An arginine on one of the target's helices lies against a tyrosine from the antibody's CDR-H3, amid a surface rich in charged side chains. The target is an HTH lysR-type domain-containing protein from a Flavobacteriales bacterium, and the binder is an antibody Fv. All structures here are modeled, so every effect on binding is a prediction rather than a measurement.

Target sequence: MTKGPERLQVRSRIWIDRDGRAFLGGGRVALLERIASTGSISQAARELGISYRKAWGMVEAMERAAEEPLVERDSGGRGGGGTRLTPYGRRAVKVFRQMEQQCRDRVDELMEQARL

Starting design: VH: QVQLVQSGAEVKKPGSSVKVSCKASGGTSALRAIGWVRQAPGQGLEWVGSVDSSLGETNYARKFQGRVTITADKSSNIAYMELTSLRFEDTAVYYCARMRLYDDYFRGIIYPHAMDVWGQGTTVTVSS VL: QSALTQPPSASGSPGQSVTISCTGTYNDVDAYVLISWYQQHAGKVPKLMIFEVFLQASGVPDRFSGSKSGNTASLTVSGLQAEDEADYYCSSYLAKEKLLVFGGGTKLTVL

Here is the predicted structure of the unmutated complex.
Amino acid sequence: MTKGPERLQVRSRIWIDRDGRAFLGGGRVALLERIASTGSISQAARELGISYRKAWGMVEAMERAAEEPLVERDSGGRGGGGTRLTPYGRRAVKVFRQMEQQCRDRVDELMEQARL
Amino acid sequence: QVQLVQSGAEVKKPGSSVKVSCKASGGTSALRAIGWVRQAPGQGLEWVGSVDSSLGETNYARKFQGRVTITADKSSNIAYMELTSLRFEDTAVYYCARMRLYDDYFRGIIYPHAMDVWGQGTTVTVSS
Amino acid sequence: QSALTQPPSASGSPGQSVTISCTGTYNDVDAYVLISWYQQHAGKVPKLMIFEVFLQASGVPDRFSGSKSGNTASLTVSGLQAEDEADYYCSSYLAKEKLLVFGGGTKLTVL
């Protein structure tokens, strides 16, 4: 005997490759977002529960796949130095999250039409 | 292009209930996550609660717990907010909004975080 | 609910830059990760300007930018124009509470 509402839903995840190499994915983009919000790769890593070495490796892997750097040192203005996203890095996050949302919307629609 | 059109203004007596509708057009998934926000005259924005129609989950601000019911009917593309035991201080404009979802990959959860499409608002006046 | 604190007002002259702050008081490292900013002209519906701390919503001019340091998010409006005069609200999702919260709002006046 079944009770309660239907619990079926679809989840979707995407990756963006460049020239056949992994470039962006949910974890990598989450790292970029935390770098942007903290100003520090090491602090971003701590907040995500990953090692500094792993965070740095993820940045390096993304930058190897990209035509441009995704992070840069803050030039030091009044607050001193740190790490920030380049304009390309900010665009990469925006494009990924927009594409992810549109994909989720379409897949959710398909799930509603599915008969399981 | 998603649009949200809300039901018309309501005048209610204290102790009664109101049910505001929010019809989505321009997309079938617009009702996946709908939030409700109110604004009393001269005051700021106040979160009421939300529904995720795919999970059938609702979350209500503590202030409204027990008095509010938020639902969504995906077959009609209409979301509803019902507020009961109305008080004079419930006088406000009530907005529905489509929520953007954030996939928190490291925590394995997905949650609403921003309201990117807003309804026009429904004025609810509670007076005797 | 004062989980997000904004100054009640801010002002600037045309062409200047103004920064509006939004400071979280809730002690949770996962709170305030995703800050959004809304603009509301008098008598109008709120409009999403910035989401995920720094991402500009569709159709929002580049002169609106967002940033965050610790539990303080900032909305910066550069090249201030008369049309920027409005109320500005920040919001954040509080993961442990599973709820959104708004700041109290900041009235931006263009002098």
């Amino acid at each position: 005997m079944t009770k309660g509402p239907e619990r079926l839903q679809v989840r979707s995840r995407i990756w963006i490759d460049r020239d056949g190499r992994a470039f962006l994915g949910g974890g990598r983009v989450a790292l970029l977002e935390r770098i942007a919000s903290t100003g520090s790769i090491s602090q971003a890593a701590r907040e995500l529960g990953i090692s500094y070495r792993k965070a740095w490796g993820m940045v390096e892997a993304m930058e190897r796949a990209a035509e441009e750097p995704l992070v840069e040192r803050d030039s030091g203005g009044r607050g001193g130095g740190g790490t920030r996203l380049t304009p390309y890095g900010r665009r990469a996050v925006k494009v990924f999250r927009q594409m992810e949302q549109q994909c989720r919307d379409r897949v959710d629609e398909l799930m509603e039409q599915a008969r399981l | 292009q998603v649009q949200l059109v809300q039901s018309g203004a309501e005048v209610k007596k204290p102790g009664s209930s109101v049910k505001v509708s929010c019809k989505a057009s321009g997309g079938t998934s617009a009702l996946r996550a709908i939030g409700w926000v109110r604004q009393a005259p001269g005051q700021g924005l106040e979160w009421v609660g939300s529904v995720d129609s795919s999970l059938g989950e609702t979350n209500y601000a503590r202030k409204f717990q027990g008095r509010v019911t938020i639902t969504a009917d995906k077959s009609s593309n209409i979301a509803y907010m019902e507020l009961t035991s109305l008080r004079f201080e419930d006088t406000a404009v009530y907005y529905c909004a489509r929520m953007r979802l954030y996939d928190d990959y490291f925590r394995g959860i997905i949650y609403p975080h921003a309201m990117d499409v807003w309804g026009q608002g429904t004025t609810v006046t509670v007076s005797s | 609910q004062s989980a997000l604190t904004q100054p009640p007002s801010a002002s600037g002259s045309p062409g200047q830059s103004v920064t509006i702050s939004c400071t979280g008081t809730y002690n949770d490292v996962d709170a305030y990760v995703l800050i959004s900013w809304y603009q509301q002209h008098a008598g109008k519906v709120p409009k999403l300007m910035i989401f995920e701390v720094f991402l500009q919503a569709s159709g929002v001019p580049d002169r609106f930018s967002g940033s965050k340091s610790g539990n303080t998010a900032s909305l910066t409006v550069s090249g201030l124009q008369a049309e920027d005069e409005a109320d500005y609200y920040c919001s954040s999702y509080l993961a442990k509470e599973k709820l959104l919260v708004f700041g109290g709002g900041t009235k931006l006046t263009v002098l």

Numbering runs sequentially along each chain. Binder residues are marked VH or VL, and unmarked residues belong to the target. Each variant is built on and compared with the incumbent, the best design so far.

VH Arg100, in CDR-H3, only grazes Arg97 and Gln101. Is VH Arg100Val predicted to be a gain-of-affinity substitution? No, predicted affinity drops sharply, and the starting design stays. The variant has no reliable docked position. Such faint contacts do not explain the loss, though the arginine may support the loop's shape in this background.

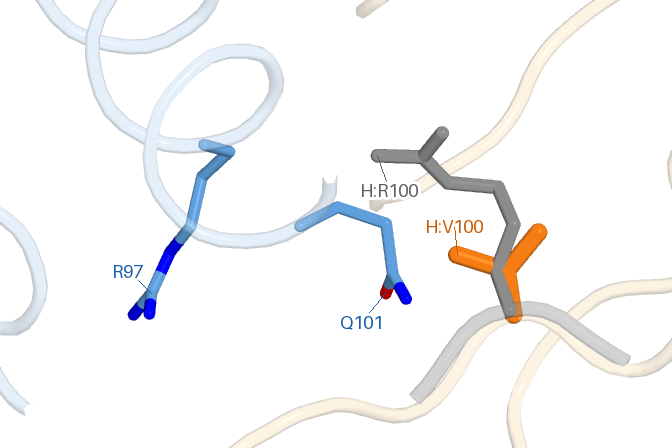
VH Arg100Val overlaid on the earlier pose near Arg97 and Gln101, with the old side chain gray, the new one orange and target residues blue. Dashes in these pictures mark polar contacts in a single prediction; the description keeps to bonds found in a majority of the models.

VH Phe106, in CDR-H3, rests against Gly27, Ala30, Leu48 and Ile50. Is the VH Phe106Val variant a stronger predicted binder? No, it is modeled as far weaker and is dropped. No convincing complex forms, probably because valine is too short to cover the nonpolar patch that the ring reaches.

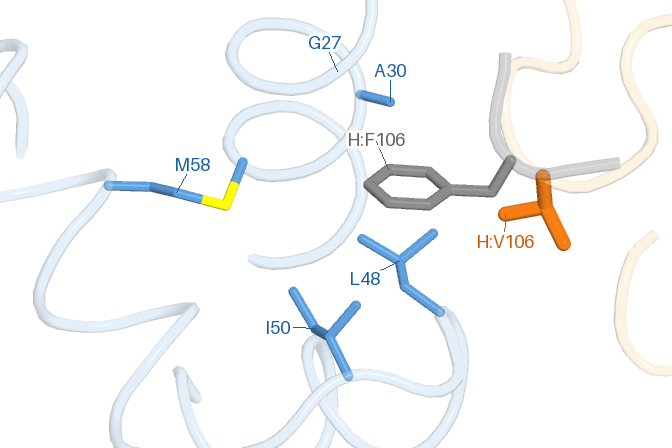
VH Phe106Val overlaid on the earlier pose, with Gly27, Ala30, Leu48 and Ile50.

Consider VH Ser29Gly, Leu55Met, Arg100Lys and Tyr105Glu together. VH Ser29 brushes Asp105 and Glu109, VH Leu55 contacts Gln9, and VH Arg100 grazes Arg97 and Gln101. VH Tyr105 lies on Arg13 and Gly26 and hydrogen bonds to Glu100. Does the set raise, lower or preserve predicted binding? It lowers it greatly and is discarded. The pose becomes uncertain. Trading an aromatic ring for an acid near Glu100 is a plausible cause, but no substitution is isolated.

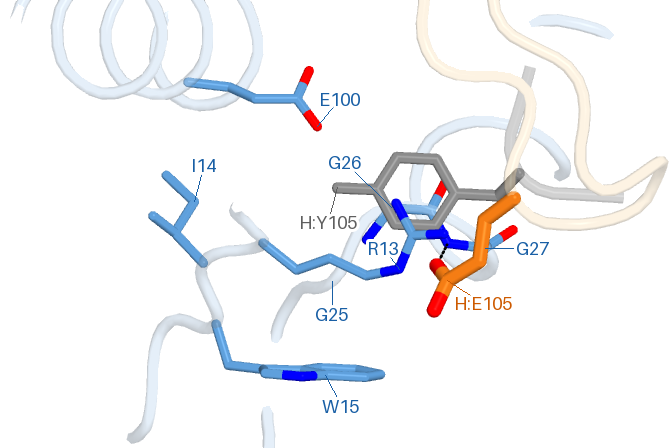
VH Tyr105Glu, with Arg13, Gly26, Gly27 and Glu100.

VH Gly108, in CDR-H3, makes only glancing contact with Arg11. How does predicted affinity change with VH Gly108Tyr? It rises, and this variant becomes the incumbent. The tyrosine merely brushes Arg13, but contacts shift elsewhere. VH Arg32 gains a salt bridge to Asp105, VH Arg100 and VH Asp103 gain backbone hydrogen bonds with Arg97, and VH Asp103 no longer crowds the like-charged Glu100. VH Tyr102 loses its bond to Arg97, and VH Phe106 leaves Ala30. Replacing a flexible glycine may help indirectly by settling the loop.

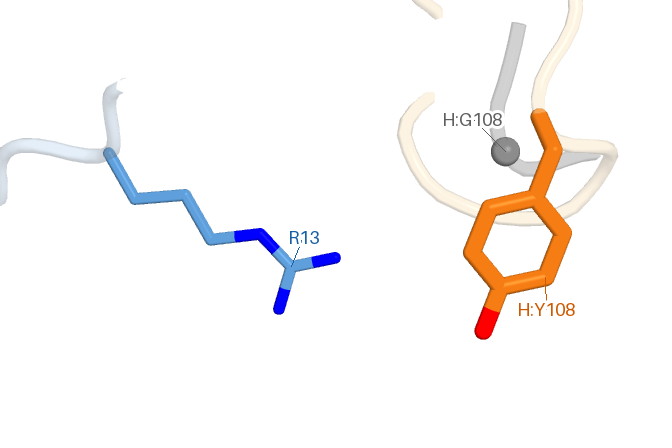
VH Gly108Tyr beside Arg13.

VH Thr28 sits against Glu109, and VH Leu55 skims Gln9. VH Arg100 contacts Gln101, and both it and VH Asp103 make backbone hydrogen bonds with Arg97. Is combining VH Thr28Ile, Leu55Ala, Arg100Gln and Asp103Tyr a predicted gain in affinity? No, predicted affinity falls steeply, and the incumbent stands. With no dependable pose to inspect, the loss cannot be traced to any one substitution.

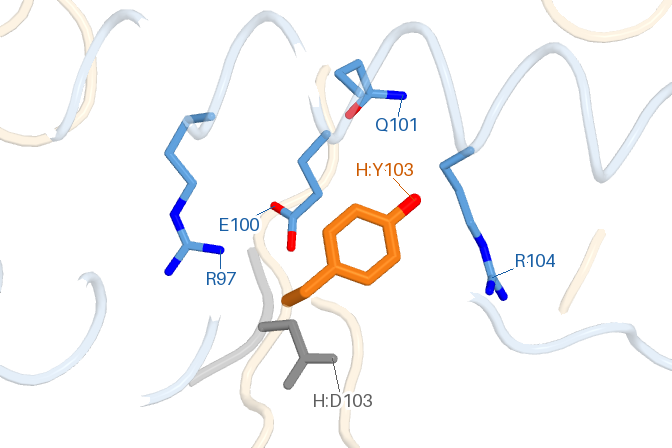
VH Asp103Tyr, with Arg97, Glu100, Gln101 and Arg104.

VH Leu31, in CDR-H1, has no steady target contact. In CDR-H2, VH Ser54 grazes Arg7 and Gln9, and VH Leu55 grazes Gln9, while VH Asp103 has its backbone bond with Arg97. Is the variant with VH Leu31Arg, Ser54Arg, Leu55Arg and Asp103Leu a stronger predicted binder? Yes, it is modeled as stronger, and all four are carried forward.

VH Arg31 and VH Arg54 form salt bridges with Glu112, which VH Lys74 gives up. VH Arg54 also lies against Asp108 and makes a backbone hydrogen bond with Gln9. VH Arg55 pairs with Asp108, despite nearby Arg104. VH Leu103 keeps the backbone bond and settles against Glu100. VH Tyr102 regains its bond to Arg97, while VH Tyr105 loses its bond to Glu100. Matching positive charge to an acidic helix face is the likely benefit, though individual contributions are unknown.

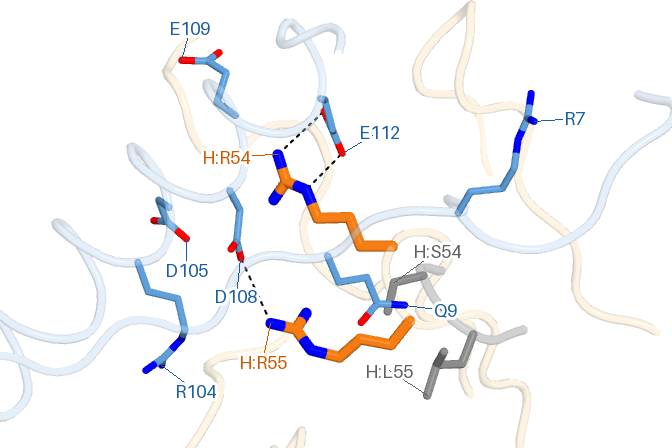
VH Ser54Arg and Leu55Arg, with Gln9, Arg104, Asp108 and Glu112.

Consider VH Arg54Lys, Gly56Asn and Tyr105Glu with VL Tyr32Gly. VH Arg54 engages Gln9, Asp108 and Glu112, and VH Gly56 skims Pro5. VH Tyr105 covers Arg13, Gly26 and Gly27, and VL Tyr32 has a backbone hydrogen bond with Ser37. Is predicted binding raised, lowered or preserved? It is lowered drastically, so none is kept. The model finds no trustworthy pose. Loss of the VH Tyr105 ring is again a suspect, but only one among several.

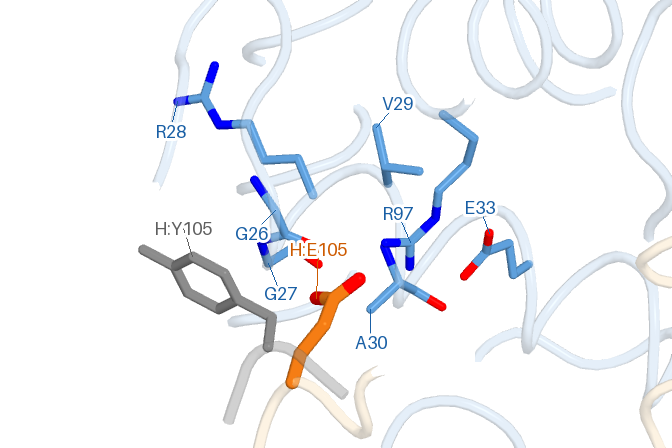
VH Tyr105Glu overlaid on the earlier pose, with Gly26, Gly27, Glu33 and Arg97.

VH Ser29 lightly touches Asp105, and VH Gly56 lightly touches Pro5. What change in predicted affinity results from VH Ser29Asn plus Gly56Ala? It falls, and the incumbent remains. Neither new residue holds a steady contact. VH Arg54 gains a salt bridge to Asp108 but no longer lies snugly against Glu112. The small originals may suit these loops better, although the contacts give no clear explanation.

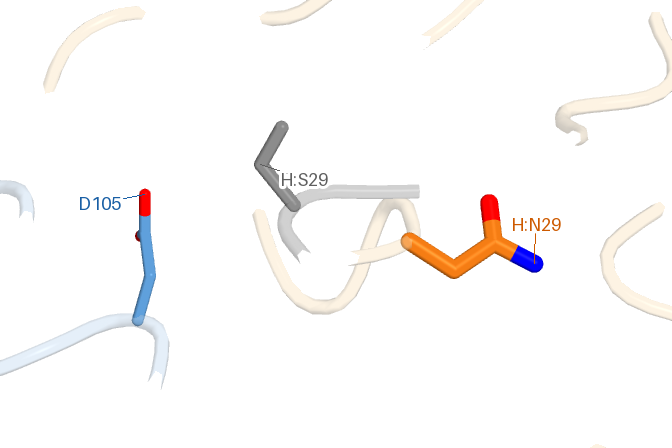
VH Ser29Asn near Asp105.

VH Arg100 hydrogen bonds to the backbone of Arg97, and VL Val33, in CDR-L1, leans on Arg34. Is VH Arg100Val with VL Val33Ile a gain-of-affinity pair in the model? Yes, predicted affinity improves, giving a new incumbent. VH Val100 just grazes Gln101, VL Ile33 stays against Arg34, and VL Glu52 gains a salt bridge to Arg97. Removing a positive charge near Arg97 may favor that pairing. Yet VH Arg100Val alone fared badly in the starting design, so its effect seems to depend on the intervening substitutions, on VL Ile33, or on both.

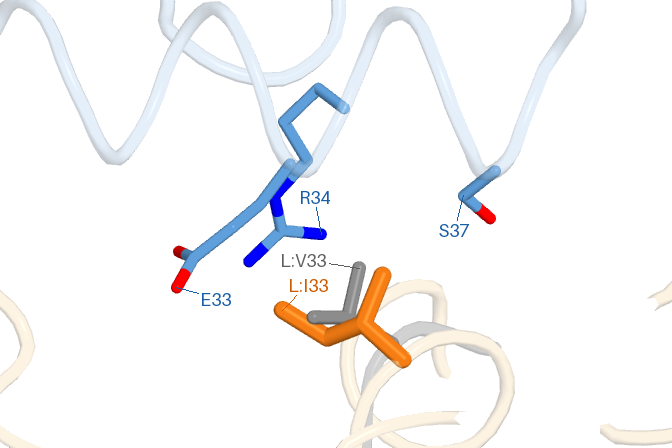
VL Val33Ile, with Glu33, Arg34 and Ser37.

VH Arg32, in CDR-H1, lies against Gln101 and forms a salt bridge with Asp105. VL Leu55, in CDR-L2, contacts Val93 and Lys94. Is the variant with VH Arg32His and VL Leu55Trp expected to bind more strongly? No, it is predicted to be much weaker and is set aside. Its placement on the target is unresolved. Histidine is short and mostly neutral, and tryptophan may be too bulky, so either could be responsible.

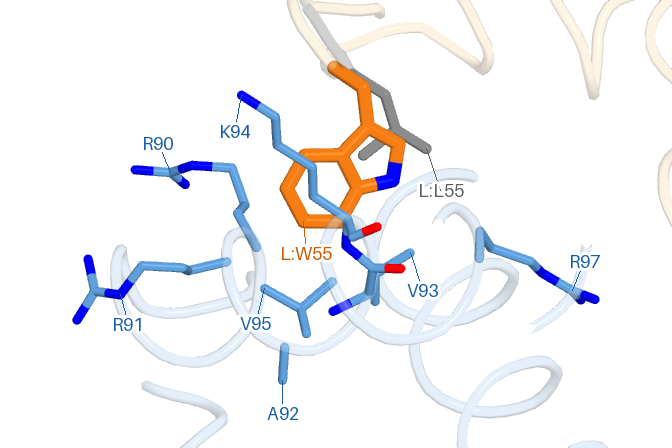
VL Leu55Trp overlaid on the earlier pose, with Arg90, Val93, Lys94 and Arg97.

Consider VH Tyr105Ile. The tyrosine spreads over Arg13, Gly26 and Gly27 and has a backbone hydrogen bond with Arg13. Does the substitution raise, lower or preserve modeled binding? It lowers it severely, and the tyrosine stays. No credible pose emerges. Glycines expose flat backbone that a ring can probably cover better than a branched side chain, which also fits the results for both variants with glutamate here.

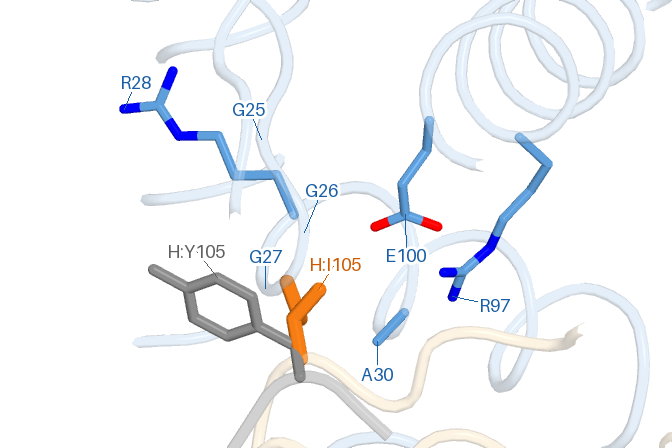
VH Tyr105Ile overlaid on the earlier pose, with Gly25, Gly26, Gly27 and Glu100.

VH Arg32 contacts Gln101 and pairs with Asp105. What happens to predicted affinity with VH Arg32Lys? It falls a long way, and the arginine is retained. Lysine keeps the salt bridge and touches Asp108, but the pose shifts. Backbone hydrogen bonds from VH Leu101 to Gln101 and from VH Tyr105 to Arg13 disappear, and VH Arg107 nears the like-charged Arg34. New contacts with Gln9 and Ile50 do not compensate. Arginine's broad, flat tip apparently matters beyond its charge, consistent with the histidine variant.

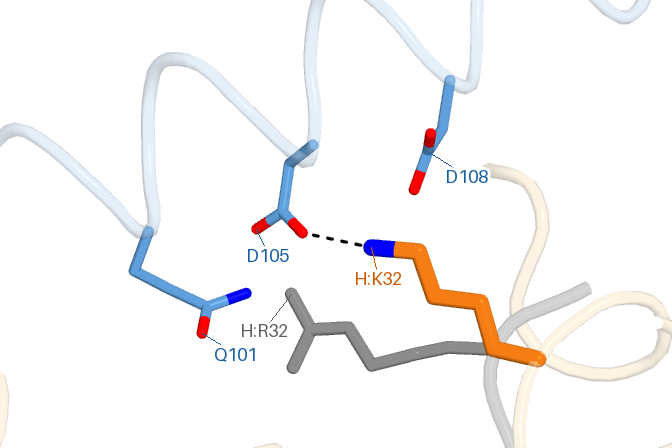
VH Arg32Lys, with the old binder overlaid on the new pose, beside Gln101, Asp105 and Asp108.

VH Tyr102, in CDR-H3, nestles against Glu33 and Arg97 and hydrogen bonds to both. VL Tyr32 barely reaches Ser37. Does VH Tyr102Arg with VL Tyr32Leu bring a predicted gain in affinity? No, the computed loss is large, and the pair is rejected. VH Arg102 forms a salt bridge with Glu33 but puts positive charge beside Arg97, which loses its bonds with VL Glu52 and VH Leu103. VL Leu32 makes no steady contact, and VL Lys68 loses a hydrogen bond to Ser37. A neutral polar ring probably suits these oppositely charged neighbors better, though the VL substitution may contribute.

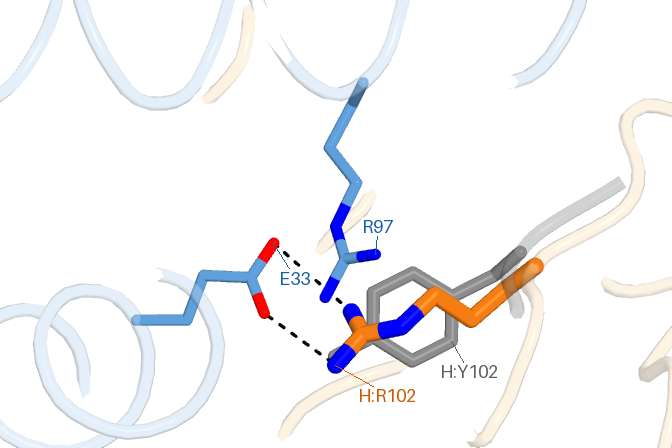
VH Tyr102Arg, with Glu33 and Arg97.

VH Leu103 rests on Glu100 and has a backbone hydrogen bond with Arg97. Is the VH Leu103Ile variant a stronger predicted binder? No, it is modeled as weaker, so leucine stays. Isoleucine keeps both contacts and adds Arg104, and VH Thr28 reaches Asp105 and Arg106. VH Tyr105 regains its bond to Glu100 but leaves Gly27, and VH Tyr108 lifts off Arg13. Branching nearer the backbone may nudge these rings out of place.

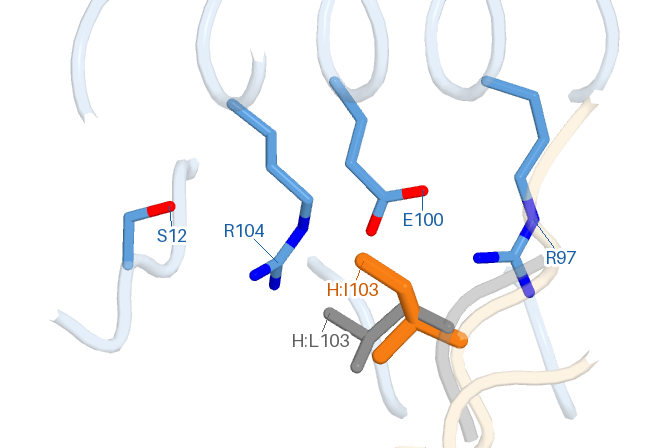
VH Leu103Ile, with Ser12, Arg97, Glu100 and Arg104.

Consider VH Arg32Pro and Tyr102Val with VL Glu52Trp and Phe54Leu. VH Arg32 engages Gln101 and Asp105, and VH Tyr102 spans Glu33 and Arg97. VL Glu52 pairs with Arg97 despite nearby Glu33, and VL Phe54 covers Ala36, Arg90 and Val93. Does the set raise, lower or preserve predicted binding? It lowers it markedly, and the incumbent holds. No well-defined complex results, plausibly because several salt bridges and ring contacts are removed at once.

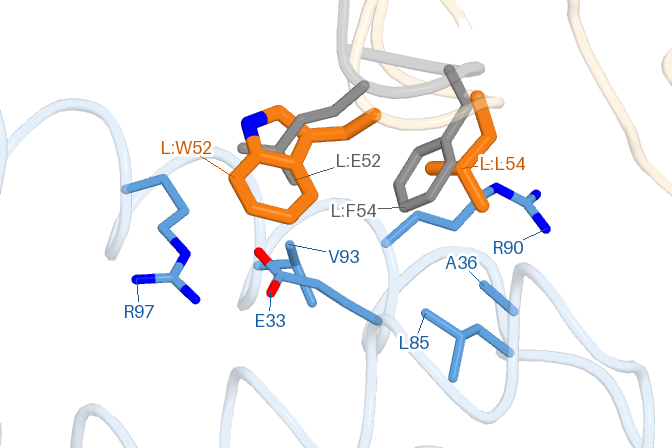
VL Phe54Leu and Glu52Trp, with Glu33, Ala36, Arg90, Val93 and Arg97.

The best design overall carries VH Leu31Arg, Ser54Arg, Leu55Arg, Arg100Val, Asp103Leu and Gly108Tyr, plus VL Val33Ile. It is predicted to bind far better than the starting design, with a confidently modeled interface.

Final design: VH: QVQLVQSGAEVKKPGSSVKVSCKASGGTSARRAIGWVRQAPGQGLEWVGSVDSRRGETNYARKFQGRVTITADKSSNIAYMELTSLRFEDTAVYYCARMVLYLDYFRYIIYPHAMDVWGQGTTVTVSS VL: QSALTQPPSASGSPGQSVTISCTGTYNDVDAYILISWYQQHAGKVPKLMIFEVFLQASGVPDRFSGSKSGNTASLTVSGLQAEDEADYYCSSYLAKEKLLVFGGGTKLTVL

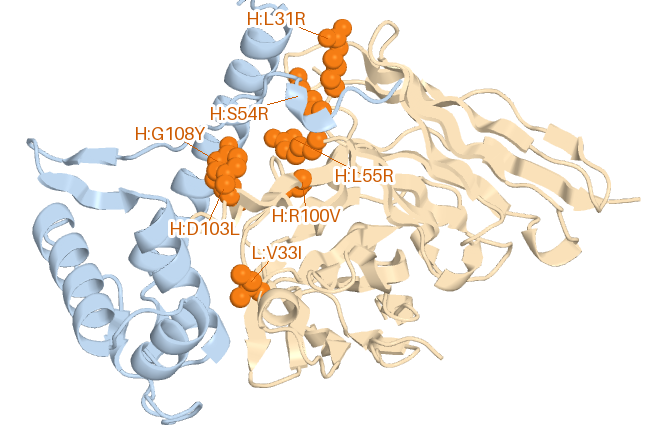
The whole final complex, with the target pale blue, the binder pale orange and side chains that differ from the start as orange spheres.

Against this target, the predictions favor arginines at VH 31, 32, 54 and 55, facing the acidic stripe of Asp105, Asp108 and Glu112. Around Arg97 they favor neutral VH Tyr102, which also reaches Glu33, with VL Glu52 as a counter-charge and leucine at VH 103 against Glu100. They favor aromatic rings in CDR-H3: VH Tyr105 and VH Phe106 on the Gly26 and Gly27 surface, and VH Tyr108 by Arg11 and Arg13. Nonpolar VL Ile33, VL Phe54 and VL Leu55 complete the interface along Arg34, Ala36, Val93 and Lys94, though none is tested alone.

The predictions argue against branched aliphatic replacements at VH 105 and 106, and against even the conservative lysine at VH 32 or isoleucine at VH 103. Less certainly, they disfavor positive charge at VH 102 and enlarging VH 29 and 56 together. Valine at VH 100 is favored only in the company of the other retained substitutions.